The target is a DUF982 domain-containing protein from Paracoccus litorisediminis.

Target sequence: MIEISWGKPLTLVVTESGDTQKISTIEQAKYWLRKRWPVVDDARQRALAAVESAMECMLPVQVARKAFENAAQSAGFRTADLA

Starting minibinder sequence: SDAERAERQRMRQKILQHFRNLRSNLENARGADPEGIREFIERVTERWIARLVRNGPDAFRPIVELLFEYLIEIFVEGDEDADEAFEEALELLQ

Predicted structure:
């Protein structure tokens, strides 16, 4: 089974203590959006649609990555802006 | 007509973008063996051809099928000569 890398891993801060999770593929992003997401909002739905479209090669993977980043911000995740 | 020409040009650009996305995904695939890559390409092919039939003229089917066959040759069979053939077939869409 293949997974599609979306470049440099995106790091989510998943606890208030600062634990992190790295998201490296659009398949991992789909898993988080479906199974590990703390809210149900429009940004989540747009990110799911974008990830699924990228899996079908109808959307560039980087567009799906951006949609995932937006959904994470809307859900209250800190995306680690690690310089 | 002008509307028909514009619609064919939009379809060409969608097909071009689709194959650029597919090629990029294949280059960034992880955990891939030849059978996994073939299955991925065949699944995308099946879905894309079904979408073309539903949403547009069937005139693009032969070039779409040719482009998918070249990707099989490149990524599953390791045929380096197929890369040039793939790029030439993409130029026919432009």

All structures and binding effects described here are computed estimates, which only experiments could confirm.

The first round introduces R51F and D83E into the binder, and predicted affinity is much lower than for the starting design. Binder R51, on helix 2, forms a salt bridge with target E56 that phenylalanine cannot make, while D83, on helix 4, has no steady contact. The variant cannot be placed reliably on the target, and the lost charge pair is the more plausible cause.

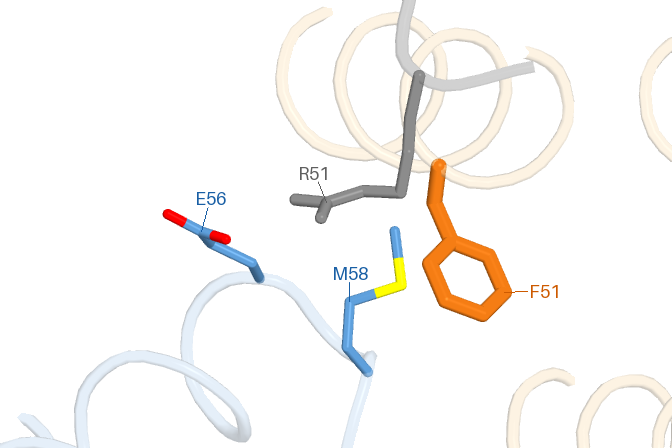
R51F is shown beside target E56 and M58, with the old side chain gray, the new one orange and target residues blue. Each close-up shows one of several predicted models, with close polar atoms joined by dashes; the text counts only contacts that most of the models share.

Round 2 combines Q9R, D58E and E69S, and the variant scores below the incumbent, still the starting design. These binder positions lie on helix 1, in a loop and on helix 3. None engages the target steadily before or after mutation, so the contacts do not explain the decline.

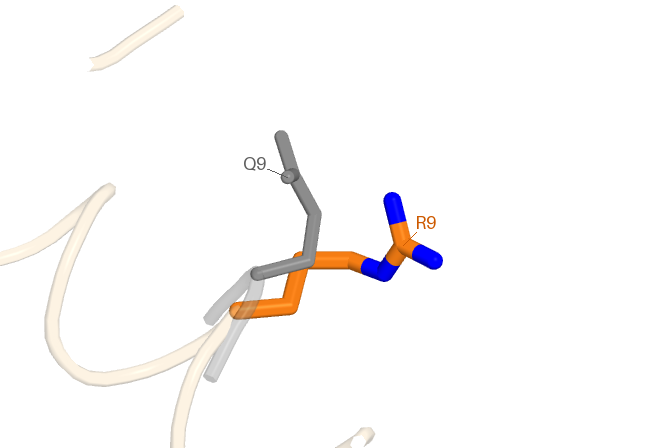
Q9R is shown with no target residue close enough to be drawn.

With S24E and R51F in round 3, the modelled interface deteriorates sharply. Binder S24, on helix 1, has no stable target contact to lose, and again no dependable binding mode emerges. The recurrence of R51F strengthens the suspicion that an aromatic ring is a poor partner for the acidic target E56, although the mutation is never tested alone.

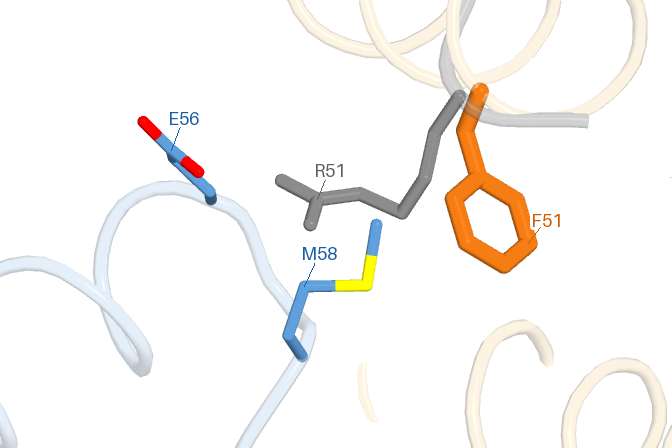
R51F is shown near target E56 and M58, with the variant laid onto the earlier design's pose.

Round 4 makes H18N, N28V and W48Y, which together are predicted to be highly damaging. In the incumbent, binder H18 on helix 1 and W48 on helix 2 both rest against target M58, and binder N28 shares a backbone hydrogen bond with target S5. Both side chains around the methionine shrink, and valine may strain the end of helix 1, but the variant's placement is too uncertain to separate these effects.

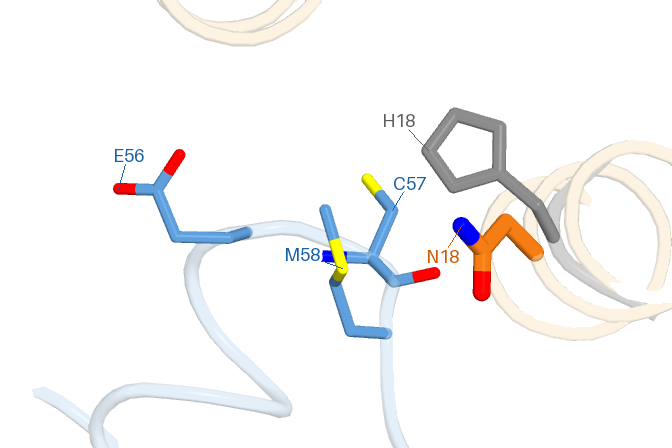
H18N is shown with target E56, C57 and M58.

The A29W and A32R variant of round 5 is predicted to bind far worse. Both alanines lie in the binder loop after helix 1 and touch target I2. No reliable complex is obtained with the larger residues, suggesting that this close approach leaves too little room for one or both.

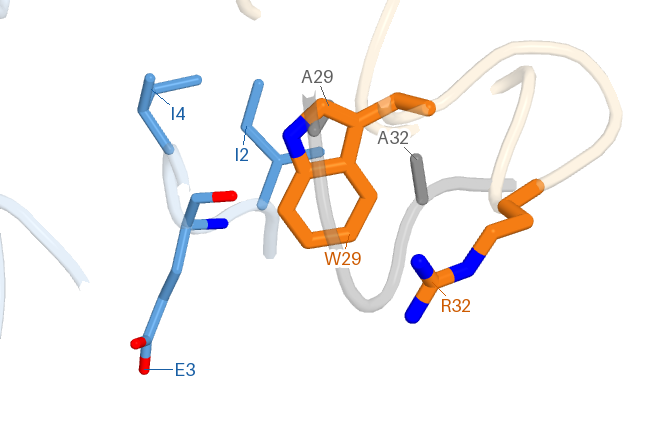
A29W and A32R are shown near target I2, E3 and I4, with the variant laid onto the earlier design's pose.

Round 6 changes the same loop through A29F, R30Q and G31I, and predicted affinity falls steeply. Besides the contact of binder A29 with target I2, the original loop uses R30 to pair with the backbone of target E3, hydrogen-bond to target S5 and lie against target T25. Binder G31 only grazes target M1 and I2. The variant has no well-defined position, perhaps because added bulk and the loss of a flexible glycine distort the loop.

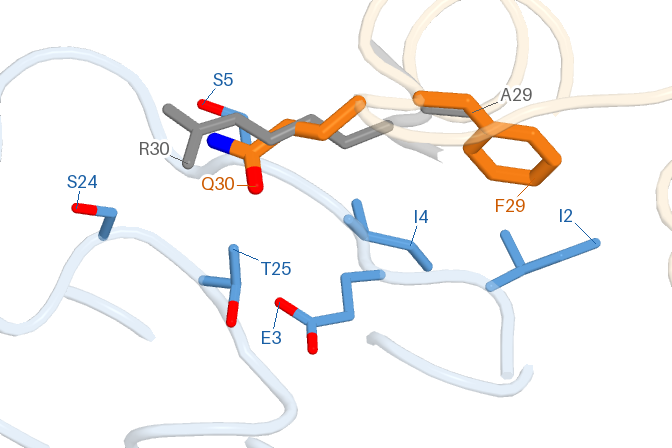
R30Q and A29F are shown with target I2, E3, I4, S5, S24 and T25.

N21S, L22M and R30M, in round 7, score far below the incumbent. On binder helix 1, S21 and M22 still touch target C57, but the shorter serine loses the asparagine's hydrogen bond to the C57 backbone and its contact with target P60. Binder M30 keeps the backbone pairing with target E3, yet gives up the hydrogen bond to target S5 and the packing on T25. The loss of polar anchors at separate sites may account for the result.

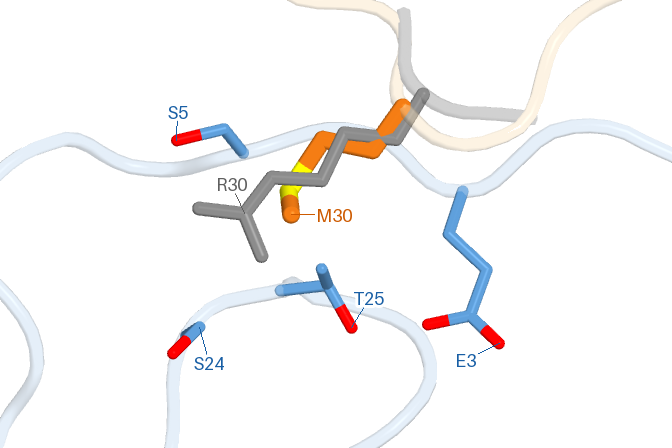
R30M is shown with target E3, S5, S24 and T25.

In round 8, Q17E, L22G and A29H are predicted to be severely damaging. Binder position 17 loses a marginal contact with target P60, and glycine at 22 removes most of the packing on target C57. Binder H29 gains hydrogen bonds to the backbone of target E3 and S5, but binder N25 leaves target I4, A54 and C57 for V61. The new bonds appear not to compensate for this rearrangement along helix 1.

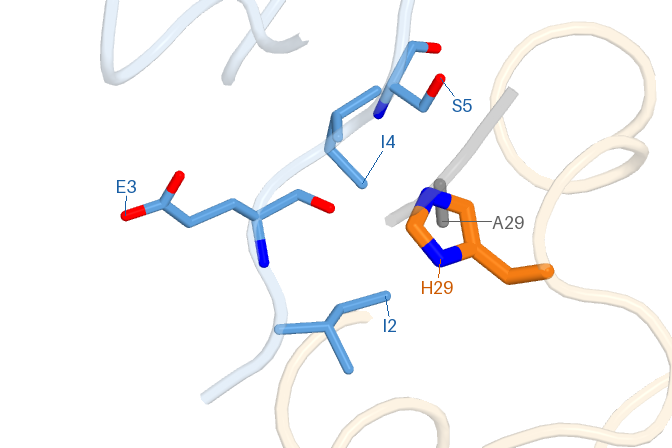
A29H is shown with target I2, E3, I4 and S5, with the old binder laid onto the new pose.

Round 9 pairs N21H with N25L, and the design is predicted to bind much worse. The binder's N21 and N25 hydrogen-bond to the backbone of target C57 and A54, respectively, while packing around C57. Leucine has no side-chain group for such a bond, and histidine presents its polar atoms differently. The variant finds no convincing position, consistent with these amides helping to locate helix 1.

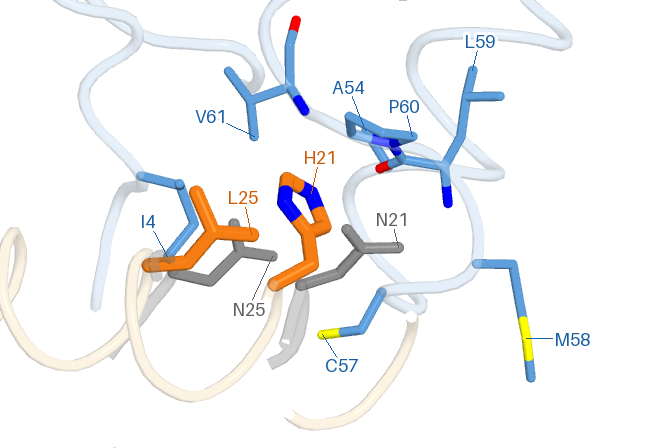
N25L and N21H are shown near target I4, A54 and the stretch from C57 to V61, with the variant laid onto the earlier design's pose.

Predicted affinity is far lower with R30F, G31S and G36A in round 10. Binder S31 gains a hydrogen bond to the backbone of target M1, and A36, on helix 2, packs against that residue. However, binder F30 loses the contacts with target S5 despite retaining those with E3 and T25, and binder H18 separates from target M58. These losses may outweigh the gains at the target's N-terminus.

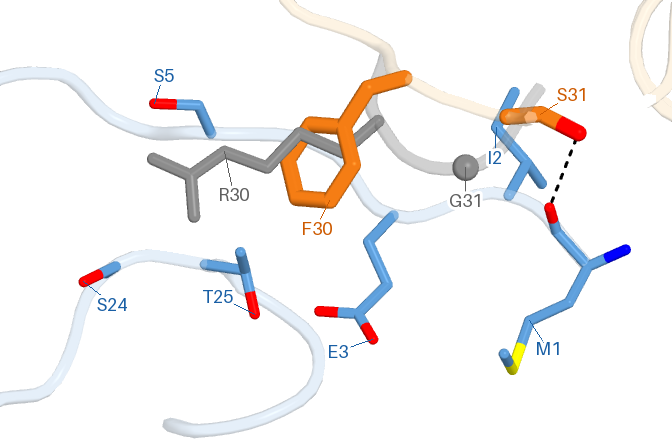
R30F and G31S are shown with target M1, I2, E3, S5, S24 and T25.

Round 11 introduces G36E, F68R and F86R, and the modelled interface improves. Where binder G36 merely brushed target I2, glutamate hydrogen-bonds to the backbone of target M1. An acidic group plausibly suits the chain's amino terminus, and replacing glycine may also steady helix 2. The arginines, on helices 3 and 4, make no steady target contact, though an indirect contribution cannot be excluded. All three mutations are carried forward in the new incumbent.

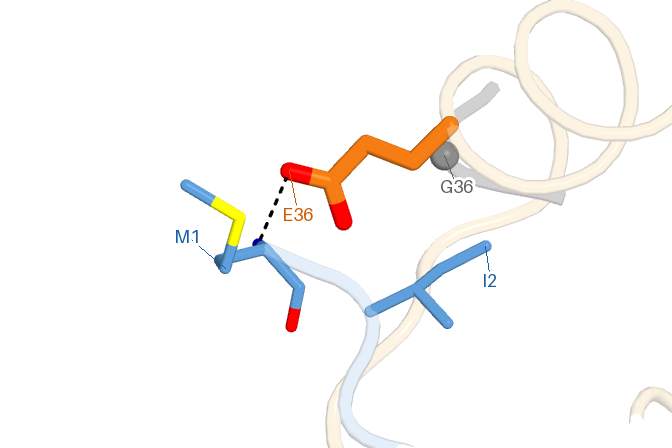
G36E is shown with target M1 and I2.

F40Y and R47Y, both on helix 2, are predicted to be tolerated in round 12, scoring about level with the incumbent. Binder Y40 stays on target I2, exchanges target C57 for I4 and hydrogen-bonds to the backbone of target M55. Binder Y47 packs on target E56 and M58 without the former salt bridge, but binder R43 now pairs with E56, which may compensate. Binder N25 also loses its contact with target C57. Neither mutation is retained.

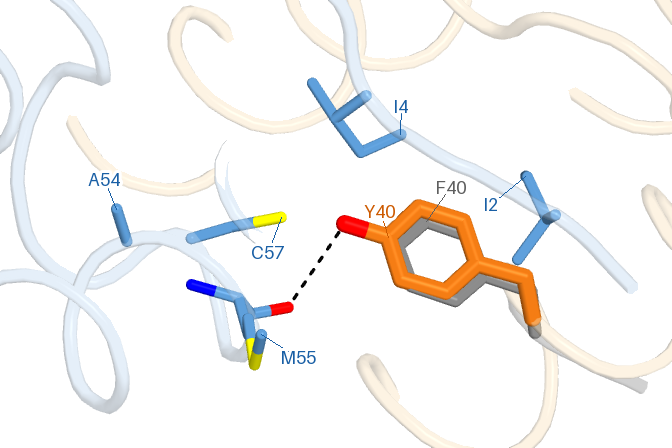
F40Y is shown with target I2, I4, A54, M55 and C57.

In round 13, R30D and E36R lower predicted affinity. Binder D30 loses the backbone pairing with target E3, possibly through repulsion between the acidic side chains, and binder R36 cannot maintain the hydrogen bond to target M1. Binder N25 also lets go of target A54 and C57, and binder N28 of target S5, so the two charge reversals seem to loosen the neighboring interface as well.

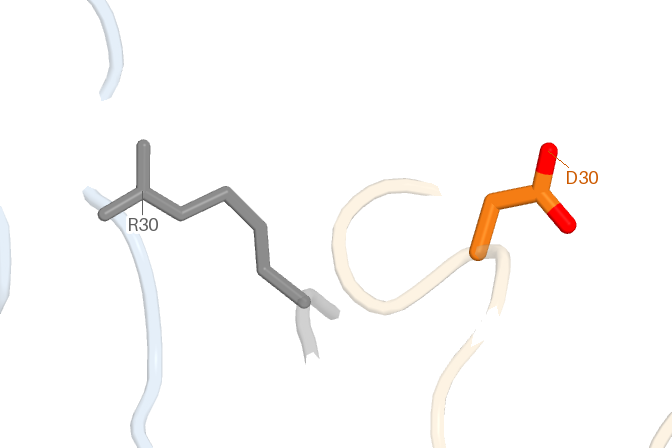
R30D is shown with the old binder laid onto the new pose and no target residue close enough to be drawn.

The round 14 variant, N21Q with W48Y, scores below the incumbent. The longer binder Q21 reaches target L59 but no longer hydrogen-bonds to the backbone of target C57. Binder Y48 stays against target M58, yet lacks the bond that the incumbent's tryptophan makes to the backbone of target E56. Binder H18 trades its packing on M58 for a bond to the C57 backbone, apparently without making up the difference. Similar chemistry evidently need not preserve hydrogen-bond geometry.

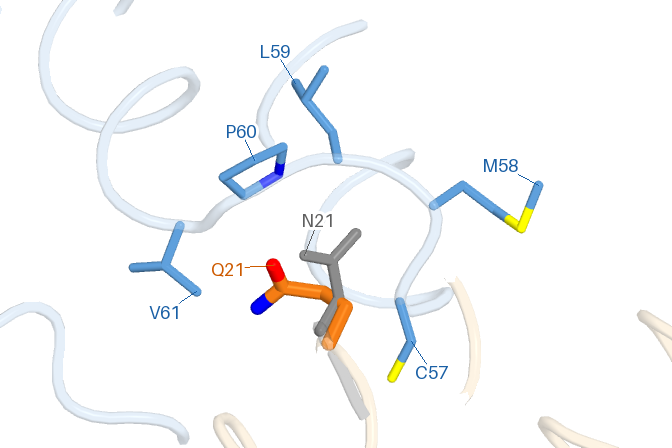
N21Q is shown with target C57, M58, L59, P60 and V61.

Round 15 tests H18N with L71F, and the design is predicted to bind better. Binder N18 packs on target M58 as histidine did, F71 on helix 3 has no steady target contact, and binder R30 regains contact with target T25. These small changes do not clearly explain the gain or assign it to either mutation. Both join the incumbent, which suggests that H18N alone was not responsible for the outcome of round 4.

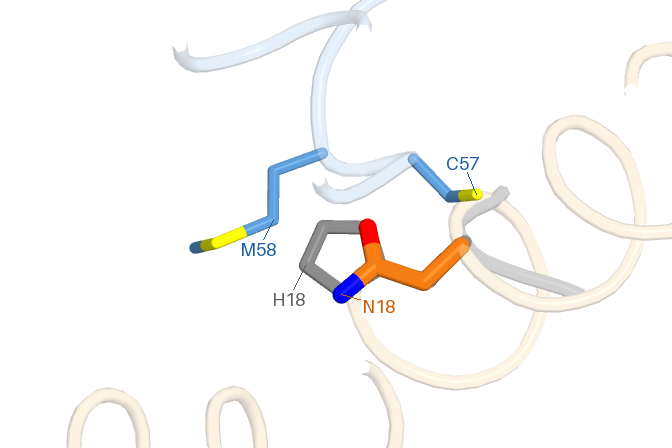
H18N is shown with target C57 and M58.

With A29Y and E36Q in round 16, the modelled interface deteriorates. Binder Y29 packs on target I2 and hydrogen-bonds to the backbone of target E3 and S5, while Q36 exchanges the bond to target M1 for contact with I2. As in round 8, binder N25 loses target I4, A54 and C57. The repetition suggests that a ring at position 29 wins its local contacts by displacing helix 1.

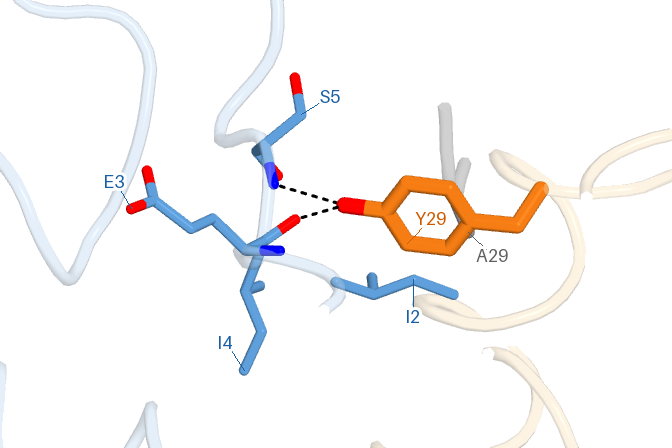
A29Y is shown with target I2, E3, I4 and S5, with the old binder laid onto the new pose.

L22F and E46D are predicted to be strongly damaging in round 17. Binder F22 still touches target C57, and position 46, on helix 2, has no steady contact with either side chain. The contacts leave the decline unexplained, although a rigid ring could crowd the space that leucine fills, and aspartate is less favorable in helices than glutamate.

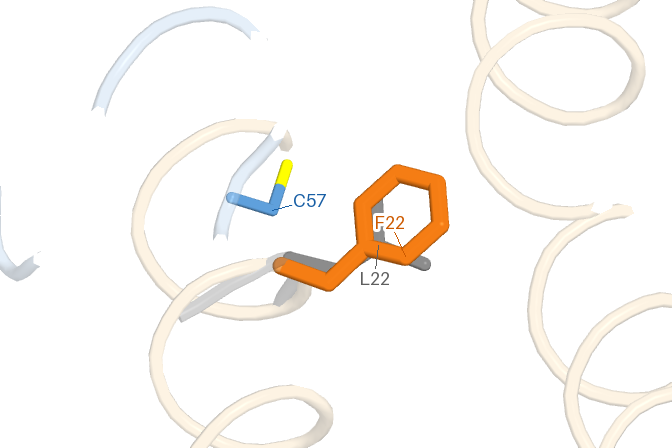
L22F is shown with target C57.

Round 18 brings N25M and R30H, and the variant scores well below the incumbent, by a large margin. Binder M25 packs broadly against target I4, A54, C57 and V61 but cannot hydrogen-bond to the A54 backbone. Binder H30 loses target E3 and T25, and binder N28 no longer pairs with target S5. Extra hydrophobic contact seems a poor substitute for these directional bonds.

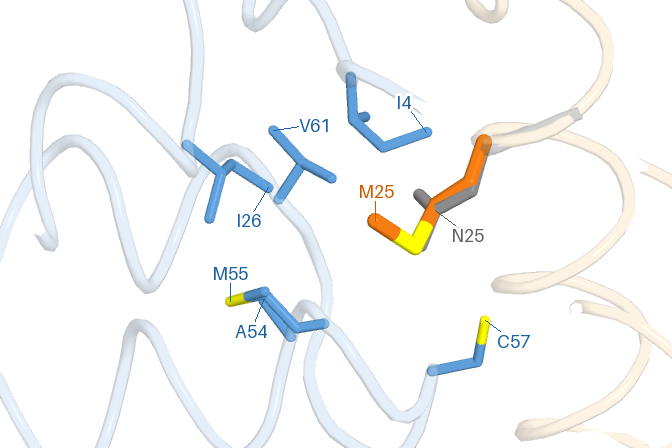
N25M is shown with target I4, I26, A54, M55, C57 and V61.

In round 19, A32M and W48I give a much lower predicted affinity. Binder M32 touches target I2 as alanine did, but I48 scarcely reaches target M58 and loses both the packing on target C57 and the hydrogen bond to the E56 backbone. Binder V44 also leaves target E56, although binder N18 gains a bond to the C57 backbone. Removal of the broad indole ring and its NH donor is the likelier cause.

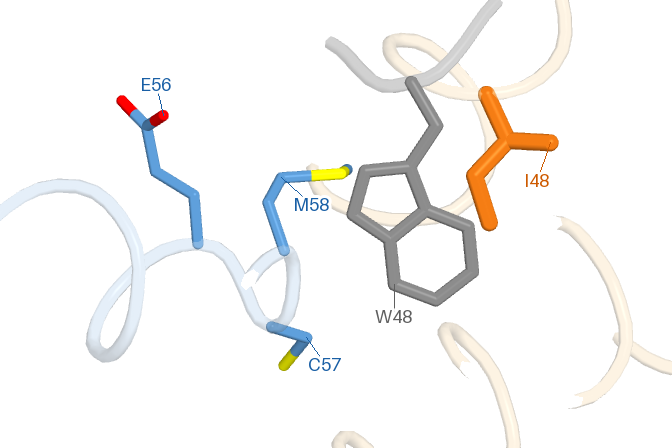
W48I is shown with target E56, C57 and M58.

The best design overall is the incumbent from round 15. It carries H18N, G36E, F68R, L71F and F86R, has a confidently modelled interface and is predicted to bind better than the starting design.

Final sequence: SDAERAERQRMRQKILQNFRNLRSNLENARGADPEEIREFIERVTERWIARLVRNGPDAFRPIVELLREYFIEIFVEGDEDADEAREEALELLQ

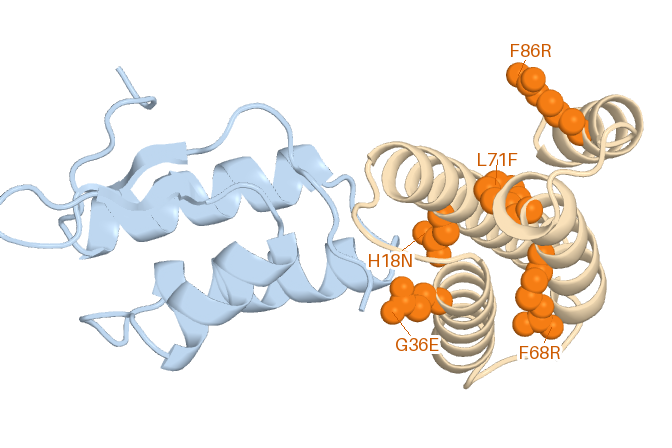
The final complex is shown with the target pale blue, the binder pale orange and the side chains that differ from the start as orange spheres.

The predictions favor a binder that combines close packing with hydrogen bonds to exposed target backbone in two regions. Around target A54 to P60, they favor asparagines at binder positions 21 and 25 for the backbone of C57 and A54, leucine at 22 against C57, and tryptophan at 48 to cover C57 and M58 while bonding to the E56 backbone. Histidine or asparagine at binder position 18 can rest on target M58, and an aromatic residue at 40 can cover target I2. Target E56 appears to want a nearby arginine, supplied by binder R47 in the final design, where R51 lies against target M58.

At the target's N-terminal segment, the favored binder has alanines at 29 and 32 near I2, N28 and R30 pairing through their backbones with S5 and E3, and glutamate at 36 bonding to M1. The predictions argue against bulky rings at binder position 29, replacement of R30 or L22, phenylalanine at 51, smaller residues at 48, and trading the helix 1 hydrogen bonds for hydrophobic contact. Because every round changes several residues, these preferences remain inferences from combinations of mutations.